Interviewer: The target is PTS system glucose-like transporter subunit IIA: MLNFFKKNKSYKLHAVVSGNCINIEKVNDSVFSKRLMGDGVAIIPNSNVVVAPCNGKVTVLTESKHAFGMVSDEGVEILVHIGIDTVNLQGDGFKNEVSQGDNVKKGSPIISFEREKINSQGIDCTIIMVVLNHSEFSEINCMVENEVVAGQDTVIEIMK

The starting minibinder is: MTERERVQKELDRVYRMFAKAFITMIMNEDSKDGDDQRRVRDAKEAMAYLAPIVERLEEKLRQL

Predicted structure:
């Protein structure tokens, strides 16, 4: 008896920041909330360090440090966007921990941000993670409405 | 090729175009260079054009 329904390896993306992981539709930015950038999650942060969600390579790192992109070792294309309208801070309150082109491991610090300082300016610090090449995968499951720990909890599971 | 497959392929293409425009925008939006600011404006216009196309194609897939 031959079983053609093989259990495929799932690819896991872990929380990029500690906090409350919420449905991306709740983000106060229609580009993300309408899933125009793809499937993903948002995290309301209670910590100050954004980490790599998986092993891979940092392919995009914005000058103002409010976003980074990476490709996982398995080929998942990921964008992480830190806050809403945070480009307007012009990098104030953000610090790179890596350079564009670096290989990183799950949980490696990527960007540090001064969450309380940014919040005190009335700026939303919600962290958004999306799978840019979502259409290449058969299923993307987002684990939302949970408290999560950076680099430890799975928030997105992808089936090839 | 089925209508569903045709619509899905078009949707995939439009998603990629939208994502490319968004990346262009975020890579250049804090530059003071006039050419970079023009790229940002063009990217925002592309996104505004593409967003309703994504929504229409997604609706069509739900009906197929």
């Amino acid at each position: 008896m031959l079983n053609f329904f093989k259990k495929n390896k799932s690819y896991k993306l872990h929380a990029v920041v500690s906090g409350n992981c919420i449905n991306i539709e709740k983000v106060n930015d229609s580009v993300f909330s309408k899933r125009l950038m793809g499937d993903g999650v948002a995290i309301i942060p209670n910590s100050n360090v954004v980490v790599a969600p998986c092993n891979g390579k940092v392919t995009v790192l914005t000058e103002s440090k409010h976003a980074f992109g990476m490709v996982s070792d398995e080929g998942v294309e990921i964008l992480v966007h830190i806050g809403i309208d945070t480009v307007n801070l012009q990098g104030d309150g953000f610090k790179n921990e890596v350079s564009q082109g670096d290989n990183v491991k799950k949980g490696s610090p990527i960007i540090s941000f001064e969450r309380e300082k940014i919040n005190s300016q009335g700026i939303d610090c919600t962290i958004i993670m999306v799978v840019l090449n979502h259409s290449e995968f058969s299923e993307i499951n987002c684990m939302v409405e949970n408290e999560v720990v950076a680099g430890q909890d799975t928030v997105i599971e992808i089936m090839k | 090729m089925t209508e569903r497959e045709r619509v899905q392929k078009e949707l995939d293409r439009v998603y990629r175009m939208f994502a490319k425009a968004f990346i262009t925008m975020i890579m250049n939006e804090d530059s003071k260079d006039g050419d970079d600011q023009r790229r940002v404006r063009d990217a925002k216009e592309a996104m505004a054009y593409l967003a309703p196309i994504v929504e229409r194609l997604e609706e069509k897939l739900r009906q197929l």

Designer: Every structure here is computed rather than measured, as is every verdict on whether binding rises, falls or holds.

Interviewer: How does the first round go, with E29F in the binder's loop?

Designer: It ranks far worse than the start. E29 hydrogen-bonds to target H66 and rests against target V87. Phenylalanine is bulkier and cannot make that bond, but the variant has no reliable placement, so the cause is uncertain.

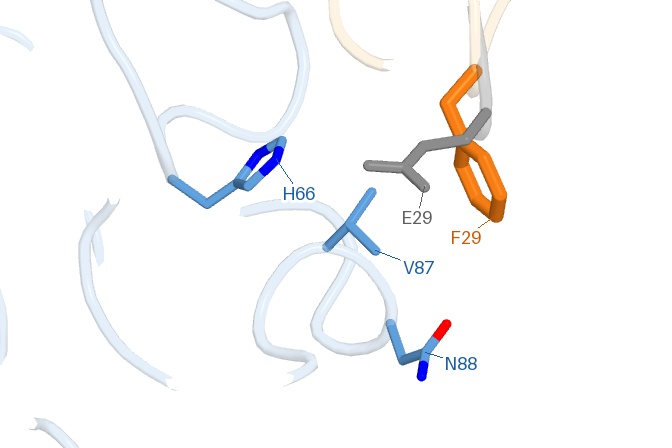
E29F beside target H66, V87 and N88, with the old side chain gray, the new one orange and target residues blue. Here and below, any dashes link polar atoms that lie close in one sampled model; the description keeps to bonds found in a majority of the models.

Interviewer: What about R16D, in the first helix?

Designer: That ranks worse. R16 forms a salt bridge with target E77. The variant's position is unresolved, but an acid facing another acid would plausibly turn attraction into repulsion.

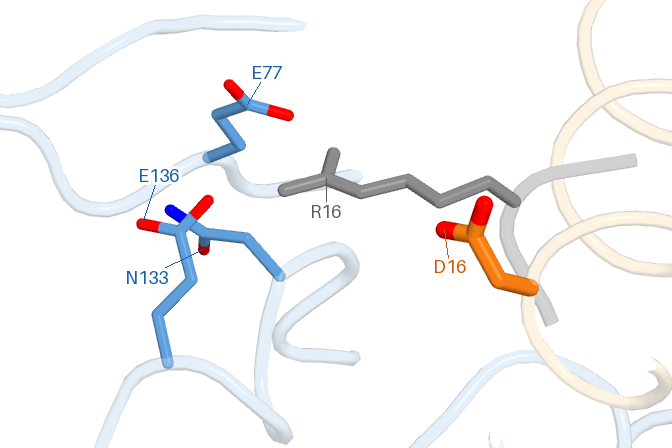
R16D with target E77, N133 and E136.

Interviewer: And A19F, a turn further along?

Designer: It ranks far worse. The small alanine only grazes target M37 and L132. A rigid ring may not fit there, though no dependable model of the complex confirms a clash.

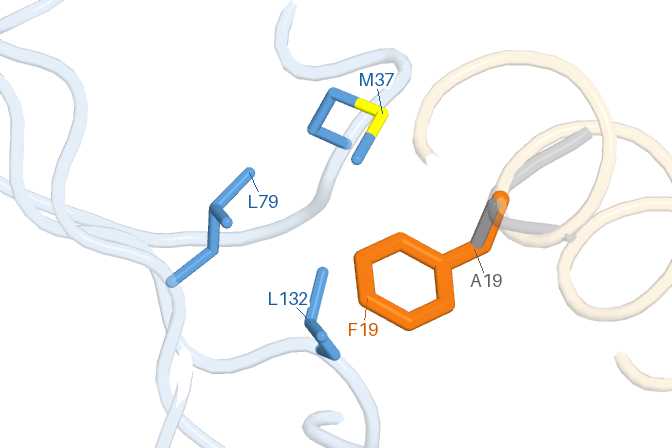
A19F laid onto the earlier design's pose, with target M37, L79 and L132.

Interviewer: How does F22I fare on the same helix?

Designer: Far worse than the start. F22 nestles among target V31, F32, M37, L79 and H81, a largely hydrophobic patch. The variant cannot be placed with confidence; presumably the shorter, branched isoleucine cannot cover what the ring covers.

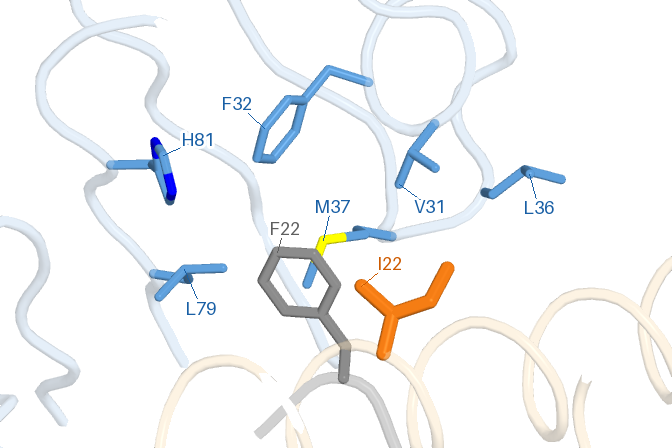
F22I among target V31, F32, L36, M37, L79 and H81.

Interviewer: What does F18Y do, also in the first helix?

Designer: It ranks about the same, so the start remains the incumbent. Both rings lie against target V31, L36 and M37, and the added hydroxyl brings no evident benefit.

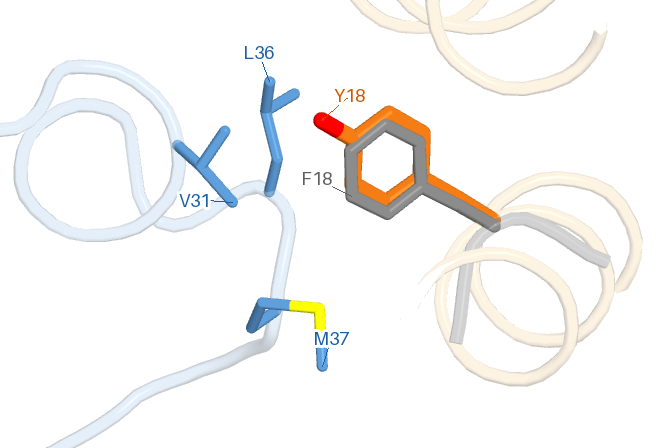
F18Y with target V31, L36 and M37.

Interviewer: And E55R, over in the second helix?

Designer: This one ranks far worse. E55 makes a salt bridge to target K34, so arginine would bring like charges together. Repulsion is an inference, since the prediction settles on no convincing arrangement.

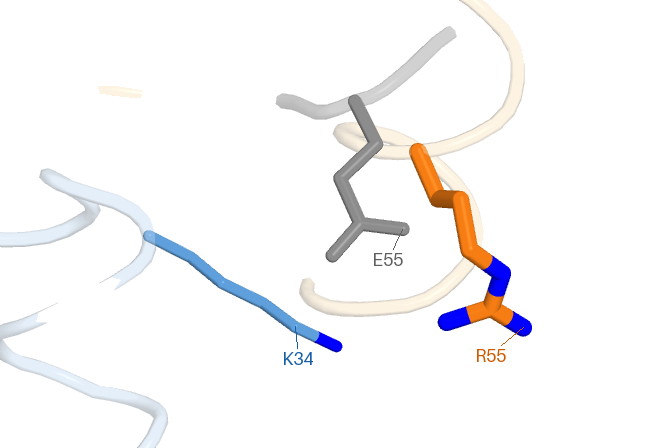
E55R beside target K34.

Interviewer: Back in the first helix, what comes of A19Q?

Designer: It ranks far better and becomes the incumbent. Where alanine hardly reaches, glutamine fits against target M37 and L132 and hydrogen-bonds to the backbone of both. Hydrophobic residues still offer polar backbone groups, which probably explains why a flexible amide suits this spot and phenylalanine does not.

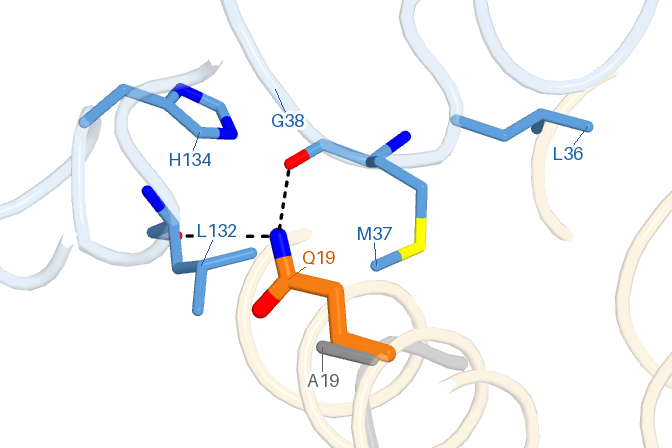
A19Q among target L36, M37, G38, L132 and H134.

Interviewer: With Q19 carried forward, how does R16S compare?

Designer: It ranks worse. The salt bridge to target E77 disappears, and serine finds no lasting partner. Since a neutral replacement also loses ground, arginine's reach and positive charge appear useful in themselves.

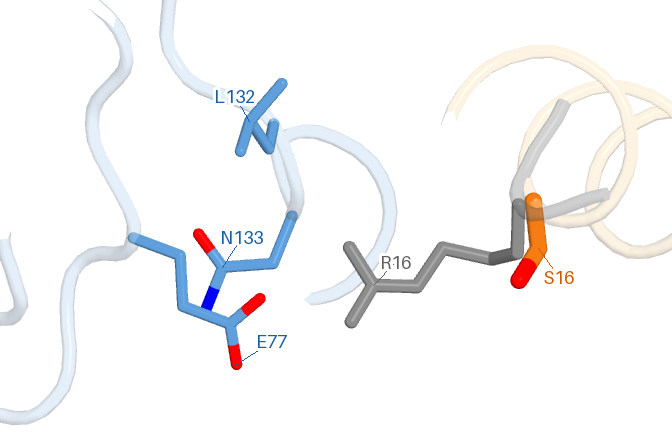
R16S with target E77, L132 and N133.

Interviewer: What happens with F18L?

Designer: The design ranks worse. Leucine keeps the contact with target L36 but loses target V31 and M37. It is hydrophobic, but apparently too short to span the patch.

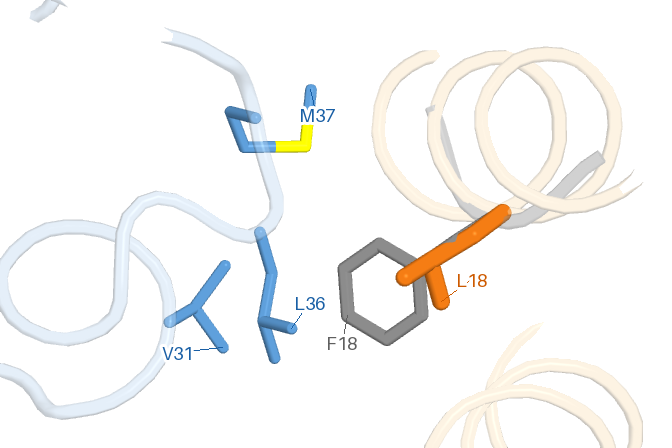
F18L beside target V31, L36 and M37.

Interviewer: And E58Q, late in the second helix?

Designer: It ranks better and joins Q19 in the incumbent. E58 has no stable contact, whereas glutamine hydrogen-bonds to the backbone of target K34 and R35. The likely reason is that an amide can donate hydrogen bonds to carbonyls, which a charged glutamate cannot. Elsewhere, binder Y15 gains a backbone bond to target R35 and contact with target L36, while binder R16 now touches target N133.

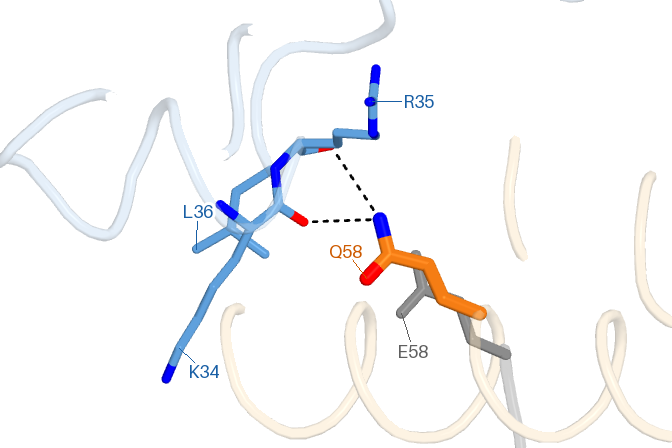
E58Q with target K34, R35 and L36.

Interviewer: Where does the loop substitution D30I land?

Designer: About level with the incumbent, so it is not kept. Aspartate's hydrogen bonds to the side chain and backbone of target S64 give way to packing against target E63, S64 and Q90. Binder R16 also loses touch with target N133. The gains and losses may simply cancel.

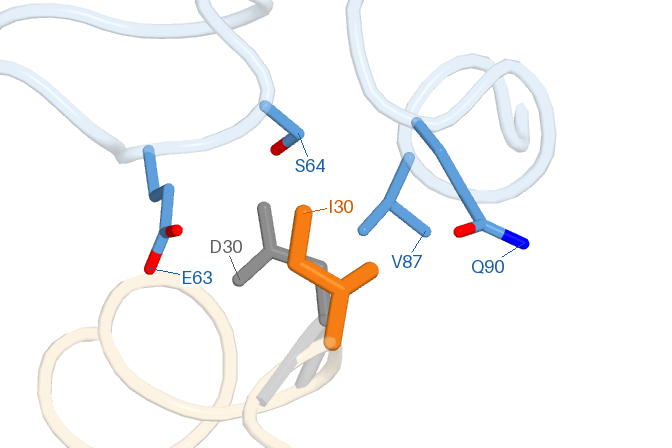
D30I among target E63, S64, V87 and Q90.

Interviewer: How about F18M?

Designer: The ranking is essentially unchanged, and F18 stays. Methionine reaches target V31 and L36 but not M37, and binder Y15 loses its backbone bond to target R35. Keeping target V31 may be what separates methionine from leucine, although the two are compared with different incumbents.

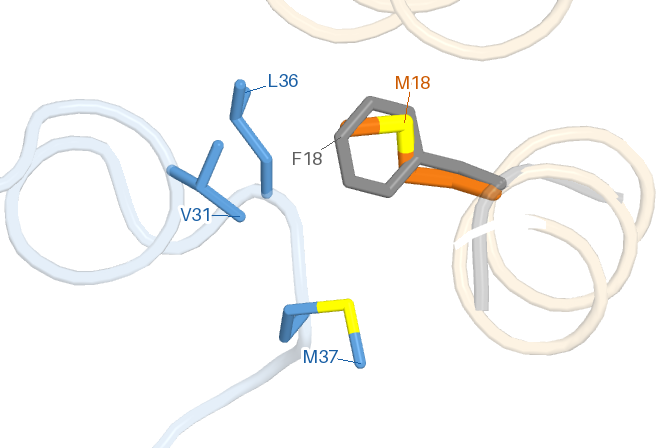
F18M with target V31, L36 and M37.

Interviewer: And F22M?

Designer: That ranks worse. Methionine holds on to target V31, F32 and M37 but misses L79 and H81, and binder I26 comes away from target T62. Together with the isoleucine result, this suggests the site needs the breadth of an aromatic ring.

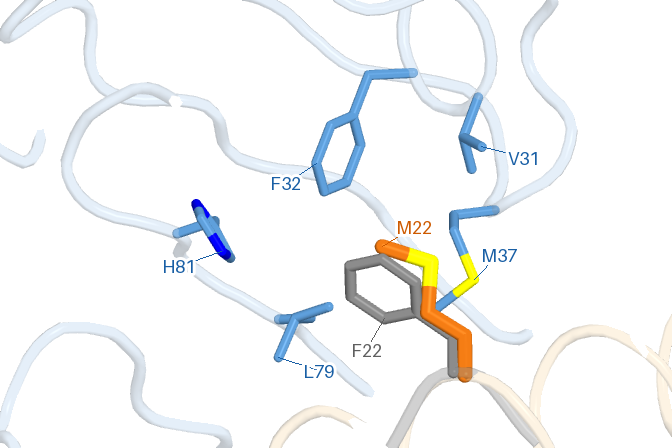
F22M among target V31, F32, M37, L79 and H81.

Interviewer: What does E29I do in the loop?

Designer: It ranks about the same and is set aside. In this incumbent, E29 leans on target V87 without the earlier bond to target H66, and isoleucine preserves that packing. Charge therefore seems dispensable here, and phenylalanine's trouble may lie in its size or shape.

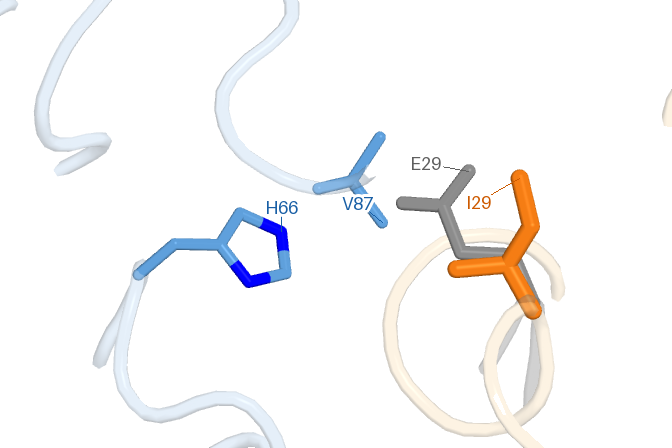
E29I beside target H66 and V87.

Interviewer: How does V54M fare in the second helix?

Designer: It roughly ties, so valine remains. Either side chain sits against target L36, and methionine's extra length finds no new partner.

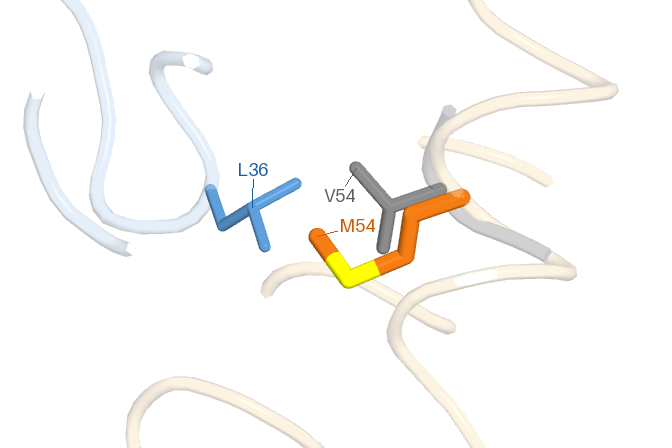
V54M beside target L36.

Interviewer: What about Y15Q, in the first helix?

Designer: It ranks better and is carried forward. Tyrosine bonds to the backbone of target R35 and rests on target L36 and H134. Glutamine keeps that bond and the L36 packing, while adding hydrogen bonds to the backbone of target L36 and to target H134. The slimmer amide seems better matched to these polar groups.

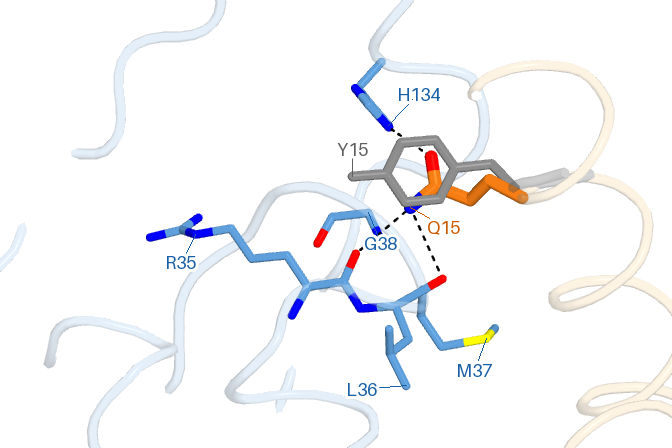
Y15Q among target R35, L36, M37, G38 and H134.

Interviewer: And E55V, in the second helix?

Designer: It ranks about the same, and E55 stays. Glutamate packs against target K34 and forms a salt bridge with it, while valine merely brushes target K34 and L36. The contacts do not explain why that loss costs so little. It does suggest that arginine's penalty comes from its charge or bulk more than from the missing bridge.

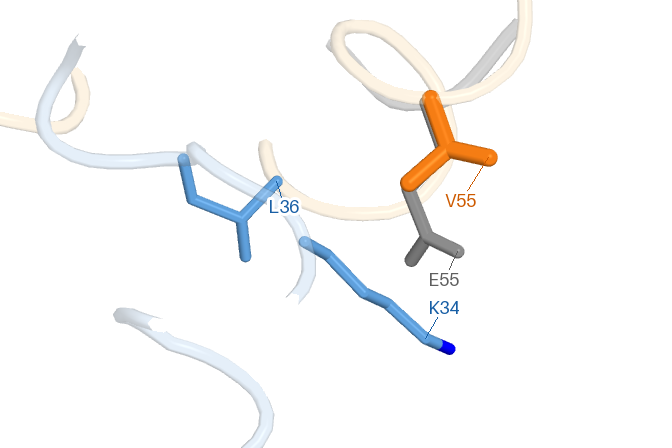
E55V with target K34 and L36.

Interviewer: Which design ranks best overall?

Designer: The one carrying Y15Q+A19Q+E58Q, which ranks far better than the start and has a confidently predicted interface: MTERERVQKELDRVQRMFQKAFITMIMNEDSKDGDDQRRVRDAKEAMAYLAPIVERLQEKLRQL

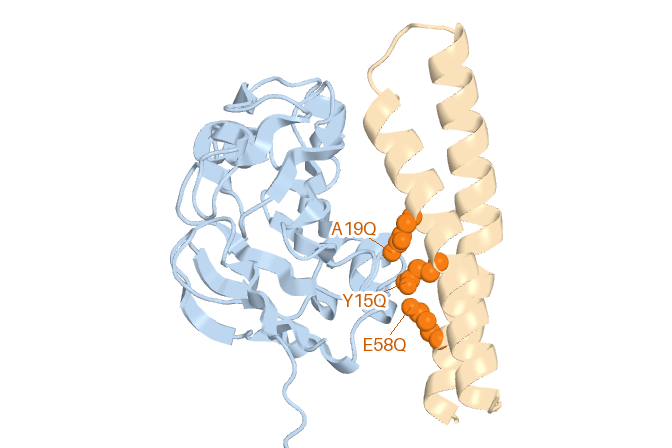
The whole final complex, with the target pale blue, the binder pale orange and the side chains that differ from the start as orange spheres.

Interviewer: So what does this target want from a binder?

Designer: The predictions favor hydrophobic packing flanked by amides that reach the target's backbone. Binder Q19 brings the largest gain, bonding to target M37 and L132, while binder Q15 and Q58 engage the target stretch from K34 to L36. For packing, they favor phenylalanine at binder position 22, and an aromatic ring or methionine at 18 to reach both target V31 and L36. They also favor arginine at binder position 16, which pairs with target E77 and E136 in the final model.

Binder positions 29, 30, 54 and 55 are more forgiving, each accepting a nonaromatic hydrophobic replacement without clear gain. On the binder, the predictions argue against phenylalanine at 19 or 29, leucine at 18, isoleucine or methionine at 22, losing the positive charge at 16, and arginine at 55, opposite target K34.